The target was the phage gp6-like head-tail connector protein from an unclassified Sulfitobacter.

Target sequence: MEIMDEIAPAVTVEDFLAATHMPEGDAADRFAIEMALSAAEAMVTTATGRPLSERLCRFELPAGWATWSVPVLPVSSVEMVEAQNILGAWVELGAVAVLRDAYSAPVVELVPVTASRLRITVKAGYAENPLPQLRQAVILLAKEWFEAGIAVEDQGKLELSFGALRLIKQVRYRPAAQFGWVG

Starting minibinder: SLEAFLDEIRDKLSEELSDENLEGIFDAIREIKKENPEYKNFSFSIYPPYDDDEDDYYVDISYKPYDEYLNQ

In silico complex, binder last:
Amino acid sequence: MEIMDEIAPAVTVEDFLAATHMPEGDAADRFAIEMALSAAEAMVTTATGRPLSERLCRFELPAGWATWSVPVLPVSSVEMVEAQNILGAWVELGAVAVLRDAYSAPVVELVPVTASRLRITVKAGYAENPLPQLRQAVILLAKEWFEAGIAVEDQGKLELSFGALRLIKQVRYRPAAQFGWVG
Amino acid sequence: SLEAFLDEIRDKLSEELSDENLEGIFDAIREIKKENPEYKNFSFSIYPPYDDDEDDYYVDISYKPYDEYLNQ
């Protein structure tokens, strides 16, 4: 998965301070909170398959599938489908994809194409009001990491607390595994 | 080959599914191909058990047969 645009944070420093009842602190504290929130949002997004804010996501997949279970939820639209031609160039296809179950278990129905690879760009994530568990998990993780004083690069190596794991488990999206047989 | 295709499924899902579940999926795929001899191409969707609950070992499979590709 490749993200094609800028991502607005789902939890701002102001949201975090209000939710945790923490004092505002100095500029260094704000920067550390901002970095912890960024890392926590990335982790919760990956662990749940639920992007907390809307973004353009590009996926590369084998050609010849009739259906594709999108590994993120929700998906509001299919923005582009491209096929890789024999020269290795990406060529946009028209009218080959239909999105269904966008807010429960997103699936792209495809007209199968003769190509080596496909590239599909979708608009995914919550435009507003993500599930409460997602925001709470971000806040909890960011608070734990900020209070521990751990550098952003090391925060991905920490074990998740039981509280954060419980929230993630409640809302984790599990896409179908997709396979194609070409005779 | 069919053998190579089933190996691909095993490689991708062996950490999530038991050998018994995998063999059940393989038997279902063989039956689907047998019941649809007019089709050369199939798209399979395999739904893993829900979450980390040890009681959730049921596996669903769906499929879509097709004959034609859109040429590029």

Every structure and effect described here was computed, and none comes from a binding measurement.

The first trial, S62K, was predicted to be deleterious. This position on the binder's third strand made no stable target contact as serine or lysine. Elsewhere, binder S43 lost its hold on target A66, and the backbone of binder F44 lost its hydrogen bond to target Q178, so the cost may have been indirect. The starting sequence remained the working design.

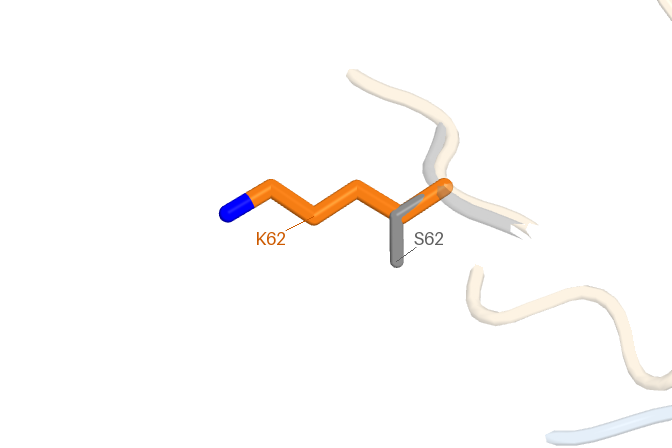
S62K, with the old binder laid onto the new pose, the old side chain gray and the new one orange; target residues, blue in these close-ups, are too distant to appear. These views use one predicted model apiece and draw its polar contacts as dashes; some don't hold up in repeat predictions, and the text doesn't count them.

S45L+Y47F+S62K was also predicted to be deleterious. On the binder's first strand, L45 replaced serine's hydrogen bond to target Q178 with packing against A176 and Q178, while F47 lay against target A176 as the tyrosine had. The losses seen with S62K alone recurred, suggesting that the lysine contributed. The set was dropped.

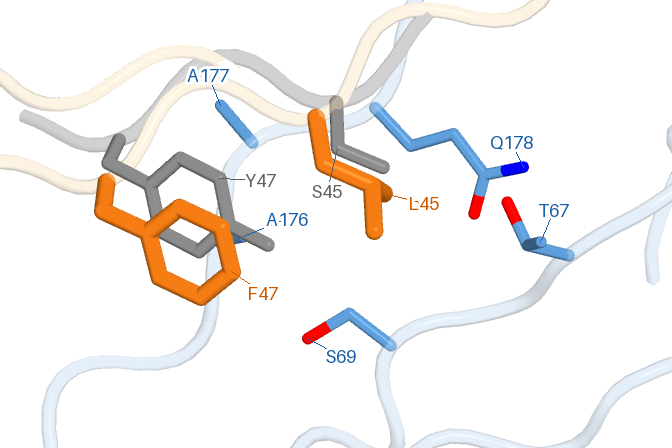
S45L and Y47F beside target T67, S69, A176, A177 and Q178.

For F5I+P48A+E68T, the prediction was deleterious, and no reliable binding pose emerged. F5, on the binder's first helix, had covered target F179, G180 and W181, whereas loop residues P48 and E68 had only grazed the target. Losing the aromatic ring was a plausible cause, but the trial could not separate the substitutions.

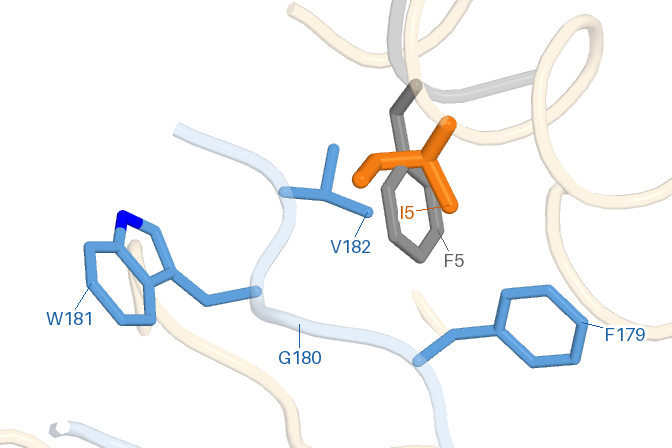
F5I near target F179, G180, W181 and V182.

L6F+S45L+P48M was predicted to be beneficial and became the working design. Binder L45 gave up the serine's hydrogen bond and packed against target V107, A176 and Q178, a largely nonpolar patch that should suit leucine. Helix position 6 made no stable target contact before or after, and M48 only brushed target R174 and A177. Binder K64 also gained contact with target T67, while S43 and F44 lost some hydrogen bonds. The leucine offered the most visible explanation, although it was never tested alone.

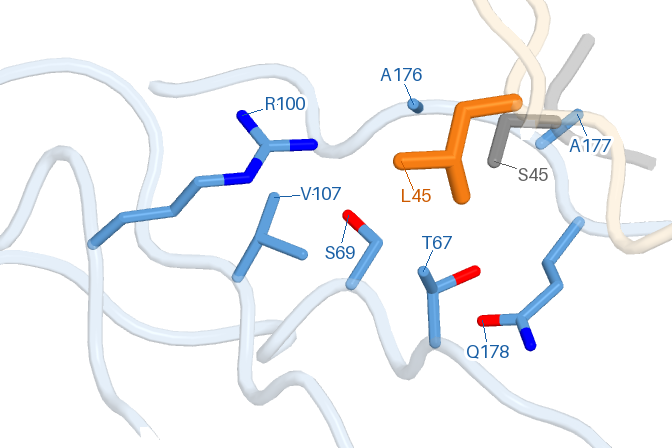
S45L among target T67, S69, V107, A176 and Q178.

S43D+M48A+L70E was predicted to be strongly deleterious, leaving no dependable pose. Binder S43 had hydrogen-bonded to target T67, and M48 had been marginal. L70, in the binder's C-terminal loop, had packed against target V96, V111 and V113 while its backbone bonded to P112 and T114. Both well-engaged sites received a negative charge, and this trial alone could not apportion the damage.

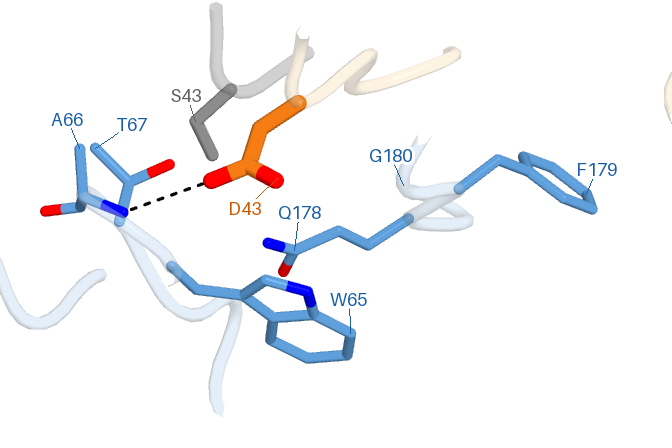
S43D near target W65, A66, T67 and Q178.

On its own, L70E was predicted to be strongly deleterious too. The glutamate kept no stable target contact, losing both the valine packing and the backbone bonds. Binder Y66 and Y69 came away from target P112 and T114, respectively, and binder F42 lost its packing on target W181. A carboxylate is costly to strip of water, which probably made it a poor fit among valines. This substitution could have sufficed to spoil the preceding combination.

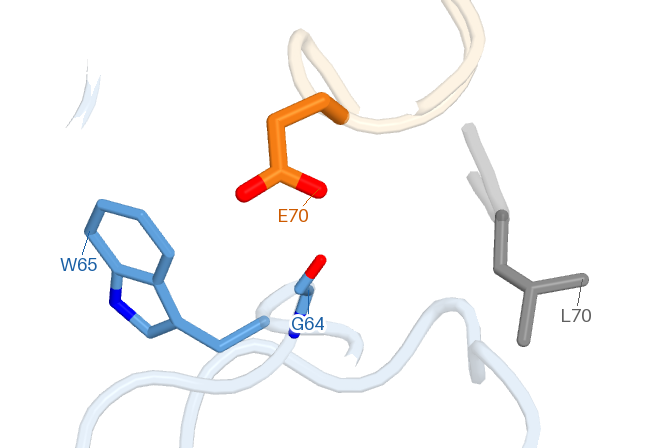
L70E, with the old binder laid onto the new pose and target G64 and W65 drawn.

L13M was predicted to be neutral and was not kept. From the binder's first helix, methionine packed against target A177 and F179 just as leucine had, suggesting that either nonpolar side chain could fill the space.

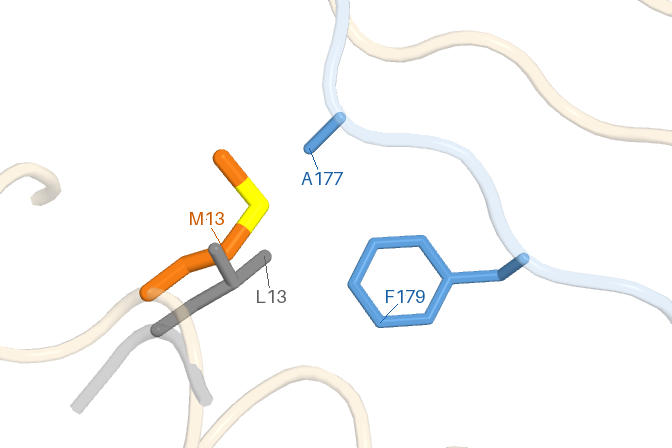
L13M against target A177 and F179.

The combination F42K+Y57E+Y69V was predicted to be strongly deleterious, and the complex could no longer be modelled with confidence. Binder F42 had both packed against target W181 and paired with its backbone. Binder Y69 had rested on target P112, V113 and T114, while Y57 had scarcely reached target R174. Removing aromatic rings from separate parts of the interface may explain the result, though no single substitution could be blamed.

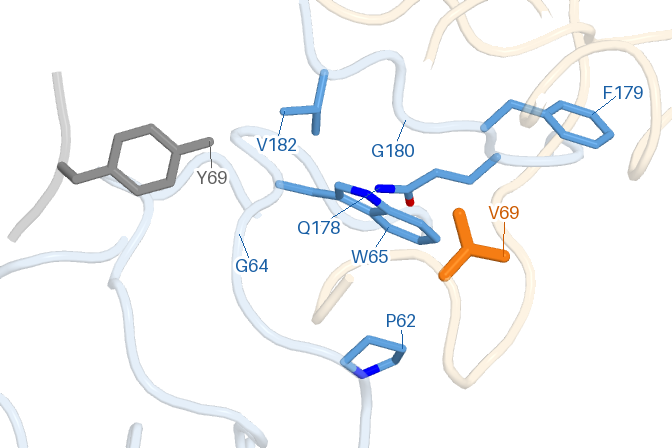
Y69V, with the variant laid onto the earlier design's pose and target P62, G64, W65 and F179 among the residues drawn.

K33M, on the binder's second helix, came out as neutral in the prediction and was left behind. Both side chains packed against target W181. Lysine's hydrocarbon stem probably supplied what the tryptophan ring needed, with little depending on the charge.

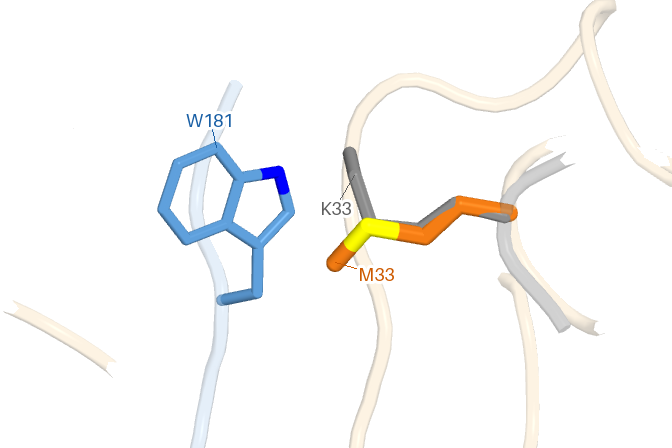
K33M beside target W181.

S43D alone was predicted to be deleterious. The aspartate kept serine's hydrogen bond to target T67, added bonds to the backbone of A66 and T67, and packed against W65. However, binder L45 lost target V107, and binder Y66 and Y69 lost target P112 and T114. The cost of tucking a charge into the interface may have outweighed the new bonds, and serine stayed.

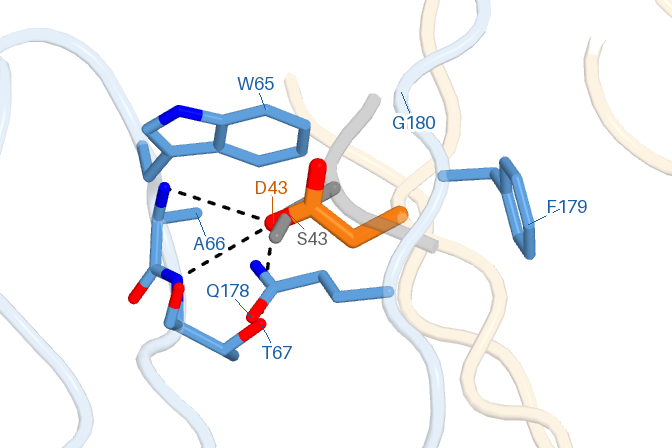
S43D beside target W65, A66 and T67.

Y47F was predicted to be beneficial and joined the working design. Both rings packed against target A105 and A176, so shedding the hydroxyl may simply have suited these nonpolar neighbours. Binder S43 also switched its hydrogen bond from target T67 to the backbone of A66, and binder S62 gained one to target R100. The earlier poor result with S45L+Y47F+S62K now pointed more firmly to S62K.

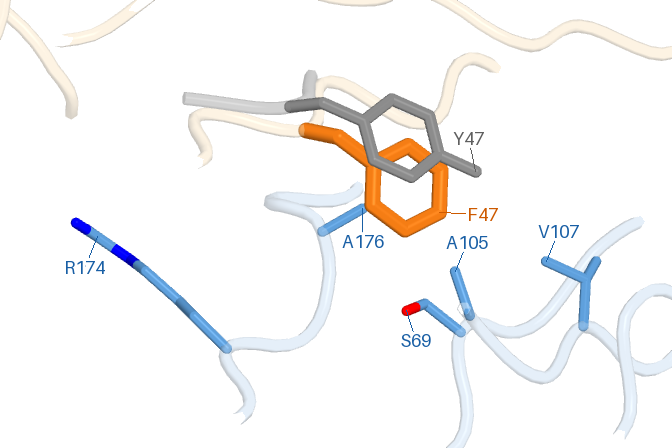
Y47F near target S69, A105, V107, R174 and A176.

With E16Q, the predicted effect was deleterious. E16, on the binder's first helix, had formed a salt bridge with target R174, which glutamine hardly touched. Binder L70 also lost contact with target V96. Since the two side chains are similar in size, the charge was probably what mattered, and glutamate was retained.

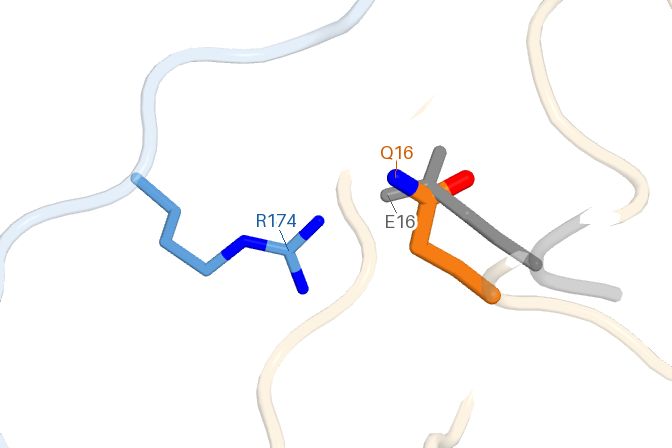
E16Q beside target R174.

L70Q was predicted to be neutral, so leucine stayed. Glutamine lost the packing against target V96 and V113 but kept V111 and the backbone bonds to P112 and T114. Set beside L70E, this suggested that the site tolerated a polar residue and that glutamate's charge had been the problem.

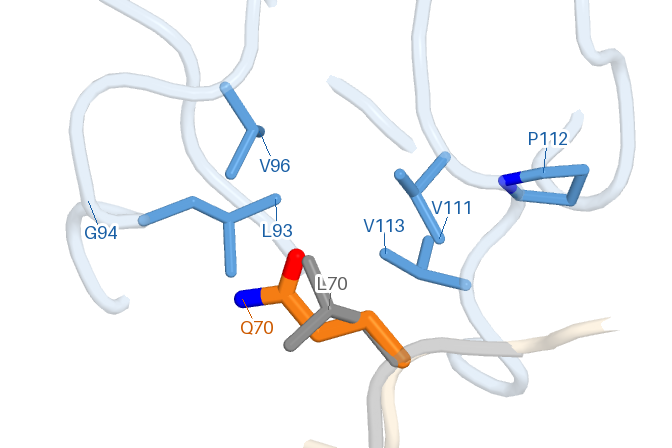
L70Q near target L93, V96, V111, P112 and V113.

S43N was predicted to be beneficial and was carried forward. Serine had packed against target A66 and T67 and bonded to the A66 backbone. Asparagine extended the packing to W65 and bonded to the backbone of both A66 and T67. Binder F47 also gained target P175, while binder S62 lost its bond to target R100. Asparagine reached much the same partners as aspartate, so its advantage probably lay in being uncharged and able to donate hydrogen bonds as well as accept them.

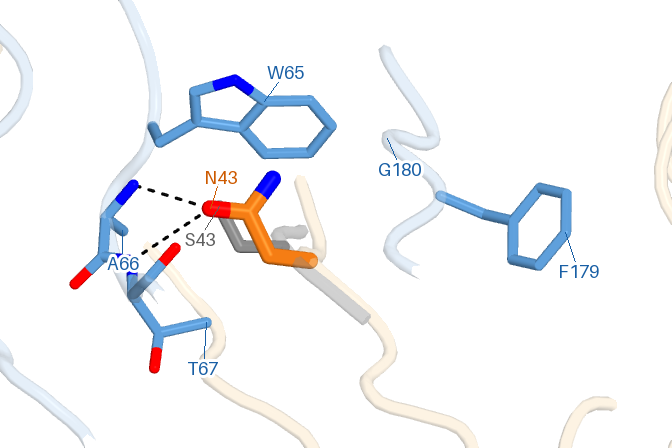
S43N beside target W65, A66, T67, F179 and G180.

The prediction for N71Q was neutral, and it was not adopted. Binder N71 had hydrogen-bonded to target T114, which the longer glutamine only skimmed. That bond near the binder's end apparently contributed little.

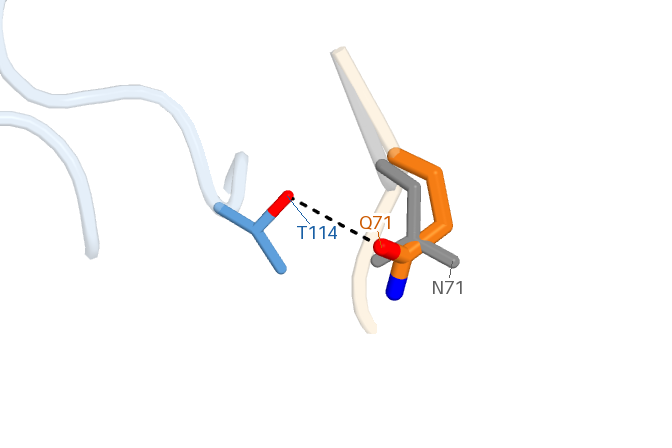
N71Q beside target T114.

F42H+L45E+F47I was predicted to be strongly deleterious and yielded no trustworthy pose. All three substitutions lay on the binder's first strand, where F42 had engaged target W181, L45 had covered T67, V107, A176 and Q178, and F47 had covered A105, P175 and A176. A more polar ring, a charge and a smaller branched side chain probably disrupted this packing, but their individual shares were unresolved.

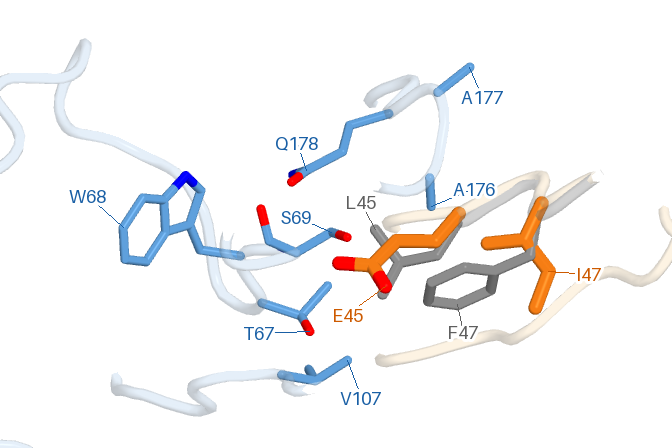
L45E and F47I, with the variant laid onto the earlier design's pose, near target T67, S69, V107, A176 and Q178.

E8K was predicted to be neutral and was not taken up. Binder E8 had leaned on target F179 from the first helix, and lysine made only glancing contact. Neither that packing nor the sign of the charge seemed important here.

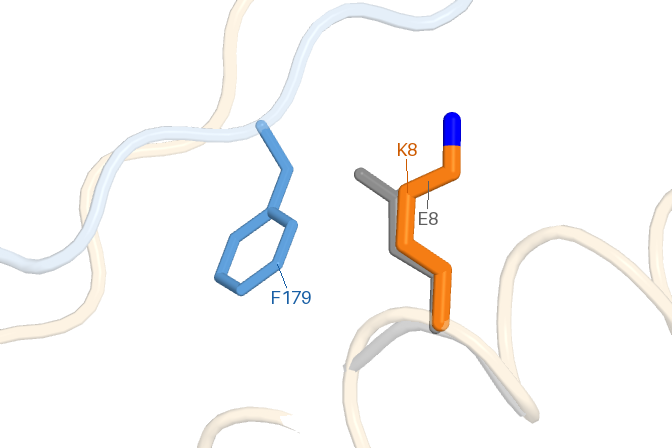
E8K beside target F179.

I61L was likewise predicted to be neutral, leaving the working design unchanged. Neither isomer made a stable target contact from the binder's third strand, so the interface had little reason to respond.

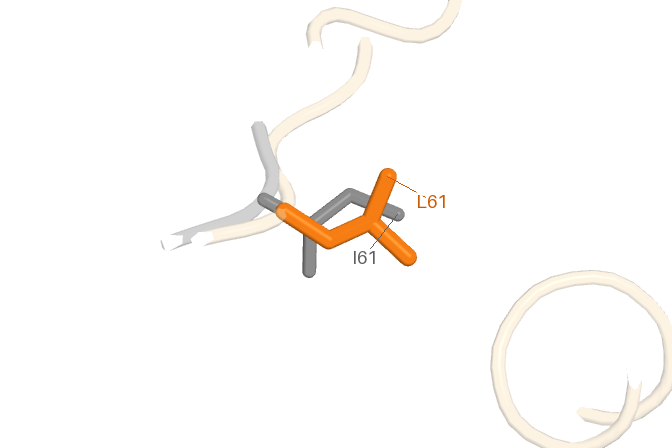
I61L, with no target residue close enough to be drawn.

The best design overall carried L6F+S43N+S45L+Y47F+P48M. It was predicted to be far better than the start, with a confidently modelled interface.

Final minibinder: SLEAFFDEIRDKLSEELSDENLEGIFDAIREIKKENPEYKNFNFLIFMPYDDDEDDYYVDISYKPYDEYLNQ

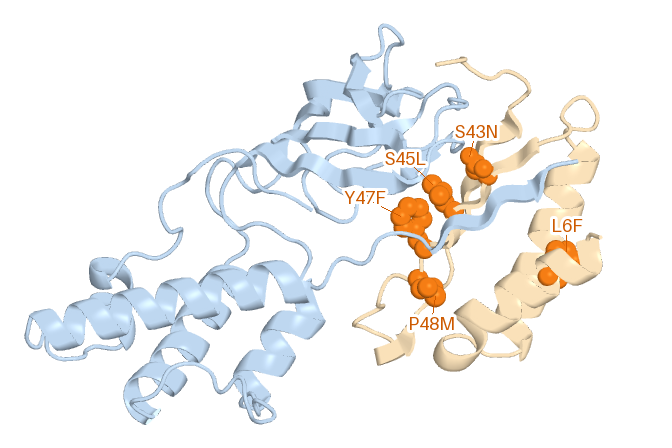
The whole final complex, with the target pale blue, the binder pale orange and the side chains that differ from the start as orange spheres.

Taken together, the predictions favored a binder that paired its first strand with the target's C-terminal segment, using the backbone of binder K40, F42, F44 and I46 against target G183, W181, F179 and A177. Around that pairing, target F179 and W181 were covered by largely nonpolar groups, including binder F5, I9, L13, F42 and I46. Methionine served equally well at binder positions 13 and 33.

Along the strand, the models preferred a neutral amide at binder position 43 for the backbone of target A66 and T67, and phenylalanine at 47 over target A105 and A176. Leucine at 45 fitted against target V107 and A176, though its support came only from a combined trial. Beyond the strand, they favored an acidic residue at binder position 16 facing target R174, and an uncharged one at 70, where the backbone bonded to target P112 and T114.

The predictions argued against negative charge at binder positions 43 and 70, and against lysine at 62. Combinations that replaced F5, F42 or Y69, or put glutamate at 45, also fared poorly, so these changes are best treated with caution even though none was tested alone.